Scientist: The target is UspA, a universal stress protein from Halobacteria. What is the site like?

Colleague: Mostly helical, with acidic residues around hydrophobic patches. The structures and binding effects here are computed, not measured.

Scientist: The target reads: MKRALVVIDDTDKHRELFAEAVEIVRGTDAELELFSWVTPDEFESDVETLEAAEQAGGGTYSNATANDIVTNFAHEFAEAVCGSNLPQYDVSSAVTEDDAVAEHILDAARQSDCDHIFLVGRRRSPTGKVLFGDVAQEVILNFDGNVTVSMS

The starting minibinder, our first baseline, reads: GVKEMLSKVRKQIEKIADDAVAGKSIEELKEQKDILMELAKKLIEEVAEAGSISEEDREEFNNHFIIIAHIQFYLRRGKLTANYIKYIFAAVQ

Predicted complex (target, then binder):
Amino acid sequence: MKRALVVIDDTDKHRELFAEAVEIVRGTDAELELFSWVTPDEFESDVETLEAAEQAGGGTYSNATANDIVTNFAHEFAEAVCGSNLPQYDVSSAVTEDDAVAEHILDAARQSDCDHIFLVGRRRSPTGKVLFGDVAQEVILNFDGNVTVSMS
Amino acid sequence: GVKEMLSKVRKQIEKIADDAVAGKSIEELKEQKDILMELAKKLIEEVAEAGSISEEDREEFNNHFIIIAHIQFYLRRGKLTANYIKYIFAAVQ
């Protein structure tokens, strides 16, 4: 393991996986990258007021604000799970629909030369149809490296 | 005018920040955010009607809307808490 990407989210399972990934990274000379995302729906529902403000004031807020939000969540998440004993880490982010998040994870891992991805999978959807979840399945099938999946 | 609306928006942002630090409920914070959004819309109208404002006022206007965007997002996610307030104001530092 030289560089690991960890997909994060605000669930107990993601916190547990991140803590485990950090222990492995601390025990090796590996680099750490956190991947976080928001859906357009969560962000773009606020965009009408921001667009009106940009037109009136001449500023640009949307891209910087999206990056800040994802980065700030990643920092707060990491501090909440591991405290001041965190290794050095980078953050990558995306604004993406749920059905495209796997592509963004793969792109982030490839652009940073990650050889390992950590992510949470699901044993089944609310309907019982999916054992690993669409995101985990797509990452496993398409990543040229090691994948650790923690099942929820 | 523009300066009066900038001040009203600033004060409402500060109230929301203080309430979040004090641990007010998400429902209470959402009420204050609704007030903020009404003031924000009025500020946009004042700036659009003025046509030209000072560089100082434009910078304050832009900083307000960066903060507003963060407040809306964190509040919708239930994350508008004391820990996140520091990140909100850091975004405009």

What does H70Y do? The binder's H70 touches target T65 and D68.

Colleague: Predicted affinity falls. The tyrosine hydrogen-bonds to target N72, but binder Y74 loses its own bond there, so it may merely displace a neighbour.

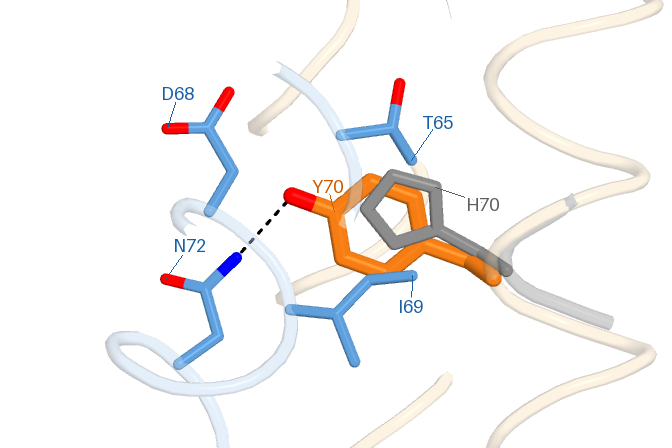
H70Y near target T65, D68, I69 and N72, with the old side chain gray, the new orange and target residues blue. These views use one predicted model apiece and draw its polar contacts as dashes; a bond that most other predictions lack is treated as absent in the text.

Scientist: And I66V/N83L/Y84W? I66 meets target Y61, while N83 and Y84 contact target E76, N83 through a hydrogen bond.

Colleague: That candidate is a poorer predicted binder. Tryptophan still touches E76, but valine leaves Y61 and leucine cannot hydrogen-bond. Any of them could be responsible.

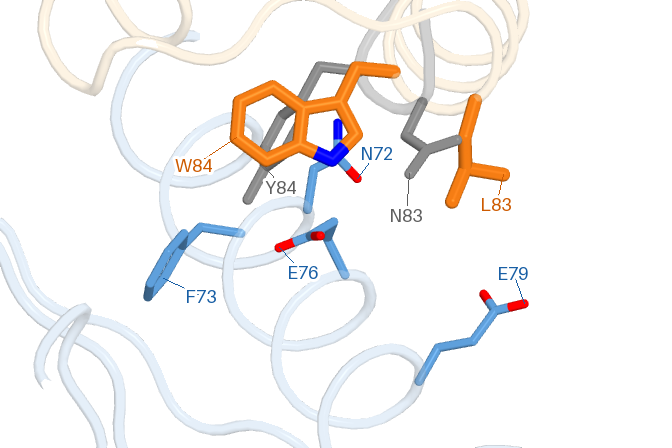
Y84W and N83L with target N72, F73, E76 and E79.

Scientist: Take F65I/A69P/K79R. On the target, F65 touches A53 and Y61, A69 touches L50 and T65, and K79 pairs with D10.

Colleague: Predicted affinity rises, making this the baseline. Isoleucine keeps both contacts, proline meets target D46 and I69, and arginine bridges D10 and E76, despite target R15 nearby. The extra salt bridge may help, though no substitution is isolated.

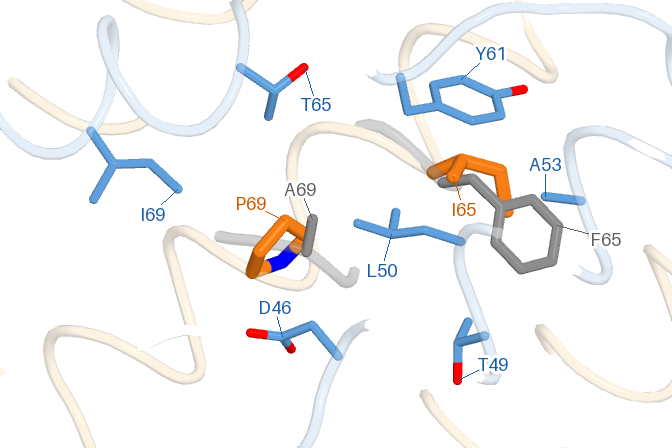
A69P and F65I with target D46, T49, L50, A53, Y61, T65 and I69.

Scientist: What about V47L/Y84F/Y87E? V47 touches target A56, Y84 hydrogen-bonds to E76, and Y87 lies against H75, E76 and E79.

Colleague: A large predicted loss. Leucine keeps A56, but phenylalanine only grazes E76 and glutamate finds no stable partner. Replacing a well-connected ring with an acid near target acids is a plausible cause.

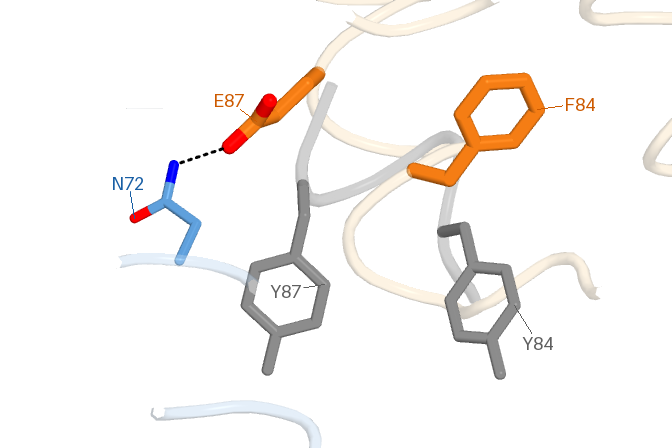
Y87E and Y84F with target N72, the old binder overlaid on the new pose.

Scientist: The binder's F73 sits against target E42, I69 and the target's own F73. How does F73D fare?

Colleague: It is predicted to bind far more weakly. Aspartate retains only I69, and probably suffers as a charge in a largely hydrophobic pocket.

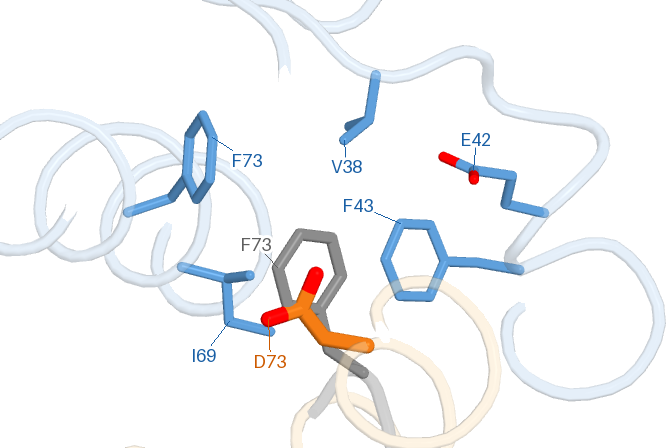
F73D with target V38, E42, F43, I69 and F73.

Scientist: And F73Y, at that same spot?

Colleague: Predicted affinity falls. Tyrosine reaches target V38, F43, I69, V70 and F73, so lack of contact isn't the explanation. Burying its hydroxyl may be costly.

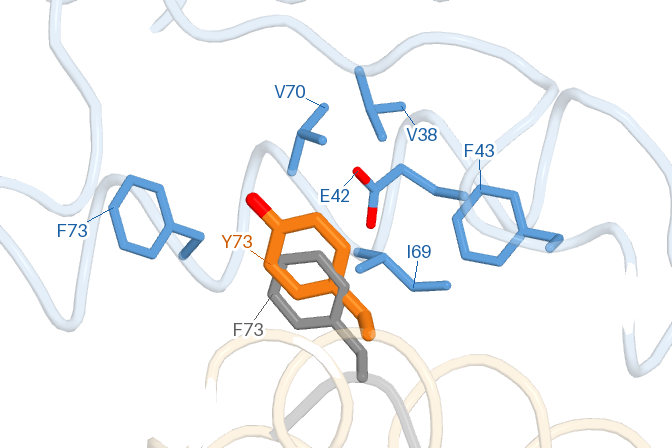
F73Y with target V38, E42, F43, I69, V70 and F73.

Scientist: Consider N62V/R77K/A91Y. N62 hydrogen-bonds to target Y61, R77 pairs with E42, and A91 brushes D68 and N72.

Colleague: The combination is predicted to be deleterious. Tyrosine gains a hydrogen bond to D68, but the Y61 bond and E42 salt bridge vanish, perhaps outweighing it.

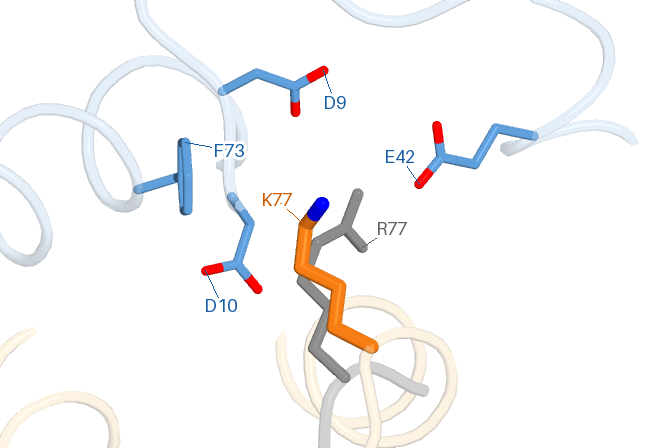
R77K with target D9, D10, E42 and F73.

Scientist: What happens with Y84A? That tyrosine rests against target E76 and hydrogen-bonds to it.

Colleague: Predicted affinity rises sharply, and this becomes the baseline. Alanine hardly reaches E76, but binder N83 now bonds to it, while binder R77 gains a salt bridge to target D9. Removing the ring may let its neighbours settle better.

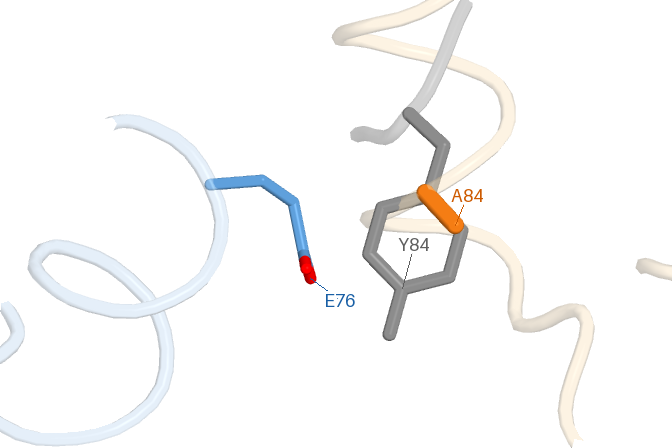
Y84A with target E76.

Scientist: Now R76T. The arginine binds target D41 and E42 through both salt bridges and backbone hydrogen bonds.

Colleague: That is a predicted loss. Threonine still touches E42, but seems to lack the reach and charge for those bonds.

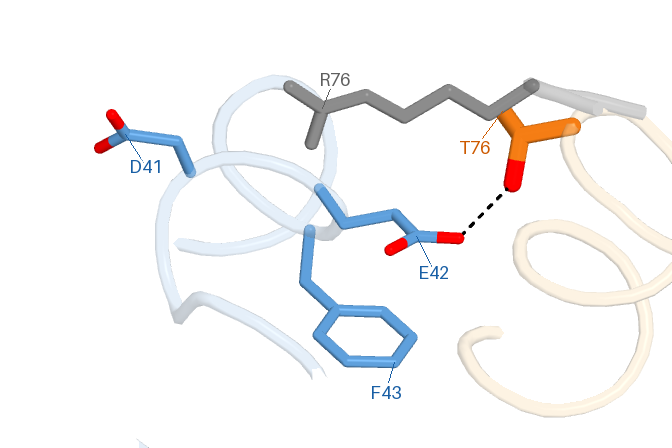
R76T with target D41, E42 and F43.

Scientist: And I68N/N83D/K86N? I68 touches target D46, N83 hydrogen-bonds to E76 and E79, and K86 pairs with E79.

Colleague: The candidate is a much poorer predicted binder, with no reliable placement on the target, so its contacts are unknown. Adding an acid and removing a base beside two glutamates could be unfavorable.

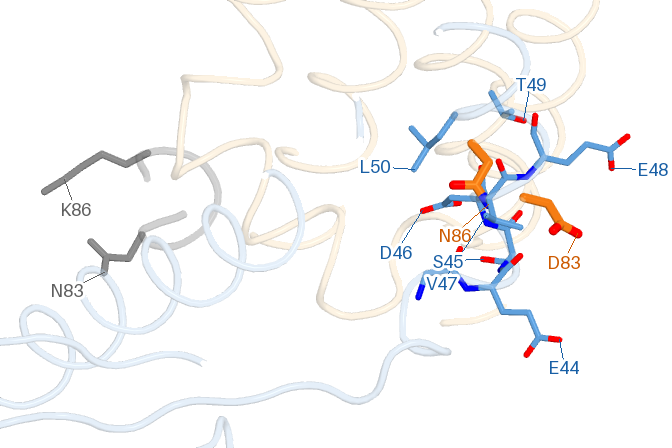
N83D and K86N in the variant overlaid on the earlier design's pose, with target F43 through L50.

Scientist: How about F73M? In this baseline, the ring touches target V38, I69 and F73.

Colleague: Predicted affinity falls steeply. Methionine keeps just I69. Given the aspartate and tyrosine results, the pocket seems to prefer a nonpolar aromatic ring.

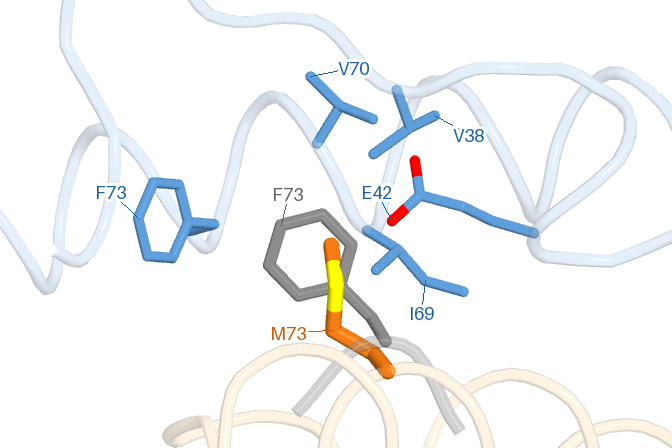
F73M with target V38, E42, I69, V70 and F73.

Scientist: Take Q72Y/R79M/K86G. Q72 touches target D46, R79 bridges D10 and E76, and K86 pairs with E79.

Colleague: A large predicted loss, and the modelled arrangement is too uncertain to read contacts from. Removing two positive charges facing acids may matter, though the tyrosine could too.

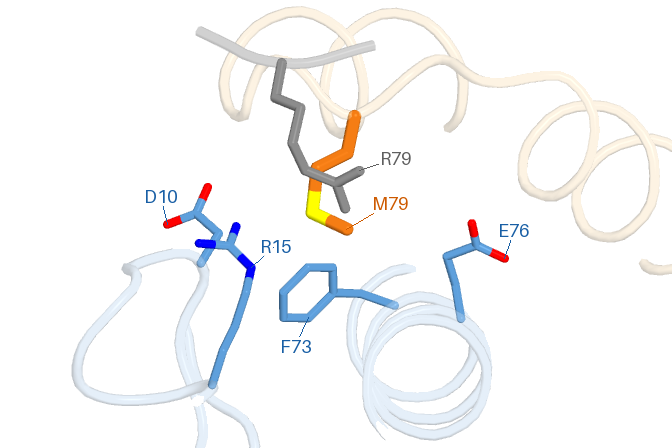
R79M with target D10, R15, F73 and E76.

Scientist: What of N83L alone, replacing the asparagine bonded to target E76 and E79?

Colleague: It is predicted to be neutral, and the baseline stays. Leucine lies against E76, E79 and A80, so its packing may offset the missing hydrogen bonds.

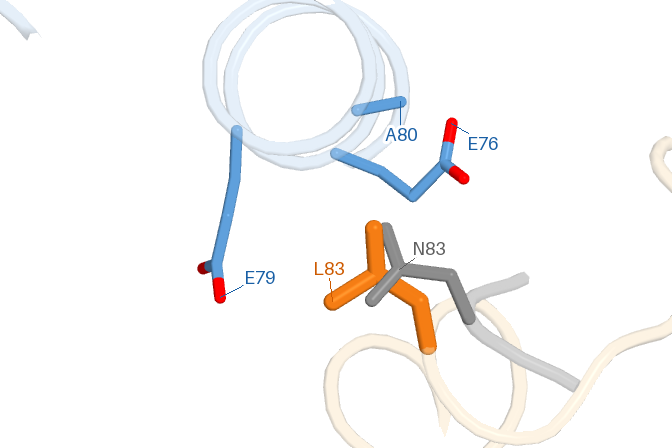
N83L with target E76, E79 and A80.

Scientist: And K33S/H70K/R77K? K33 pairs with target D46, H70 touches I69 and N72, and R77 bridges D9 and E42.

Colleague: This candidate is predicted to bind much more weakly. Serine has no lasting contact, K70 keeps only I69, and K77 holds D9 but not E42. The two lost salt bridges are likely contributors.

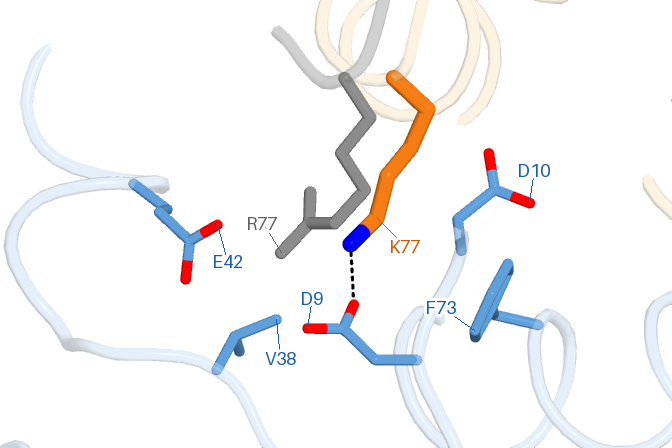
R77K with target D9, D10, V38, E42 and F73.

Scientist: The binder's P69 now nestles among target F43, L50 and I69. What does P69D do?

Colleague: It is predicted to be strongly deleterious. Aspartate only skims L50 and I69, and its charge probably suits this hydrophobic patch poorly.

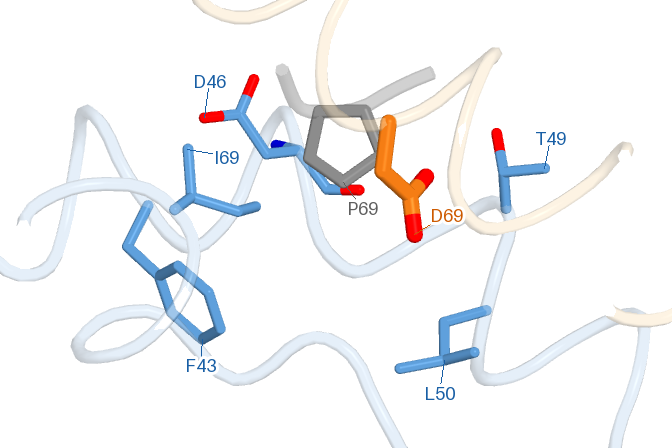
P69D with target F43, D46, L50, T49 and I69.

Scientist: And A84E, where alanine just brushes target E76?

Colleague: Predicted affinity drops sharply. The glutamate sits close to E76, so repulsion is the likely reason.

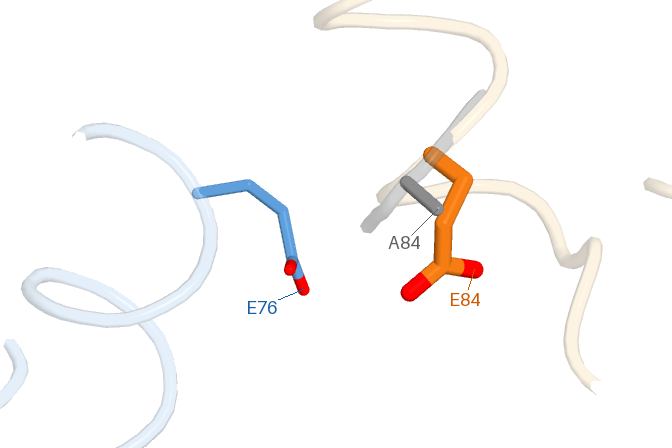
A84E with target E76.

Scientist: Which design is best overall?

Colleague: The one carrying F65I/A69P/K79R/Y84A, a far better predicted binder than the start, with a confidently modelled interface.

Its sequence is: GVKEMLSKVRKQIEKIADDAVAGKSIEELKEQKDILMELAKKLIEEVAEAGSISEEDREEFNNHIIIIPHIQFYLRRGRLTANAIKYIFAAVQ

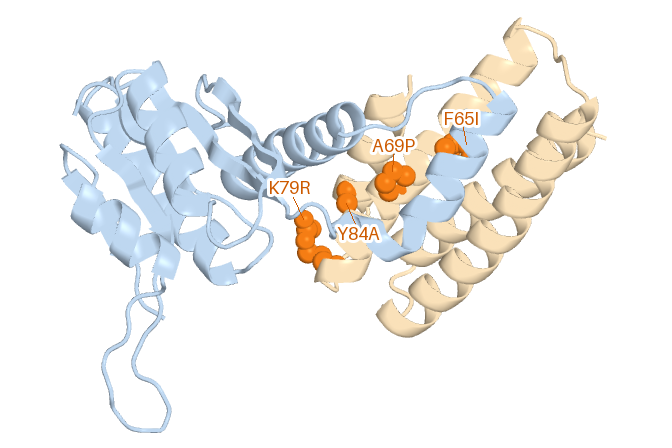
The final complex, with the target pale blue, the binder pale orange and side chains differing from the start as orange spheres.

Scientist: So what does this target want from a binder?

Colleague: The predictions favor a nonpolar centre, with binder F73 against target V38, I69 and F73, and binder P69 against target F43, L50 and I69. Around it they favor positive charge, notably binder R76 facing target D41 and E42. Binder K33, R77, R79 and K86 also pair with acids, and Y87 covers target H75 to E79, though evidence for these comes from combined substitutions.

Elsewhere on the binder, histidine is preferred to tyrosine at 70, position 83 accepts asparagine or leucine, and 84 does best with small, uncharged alanine. The predictions argue against acids at 69, 73 or 84, and against trading the phenylalanine at 73 for even tyrosine or methionine.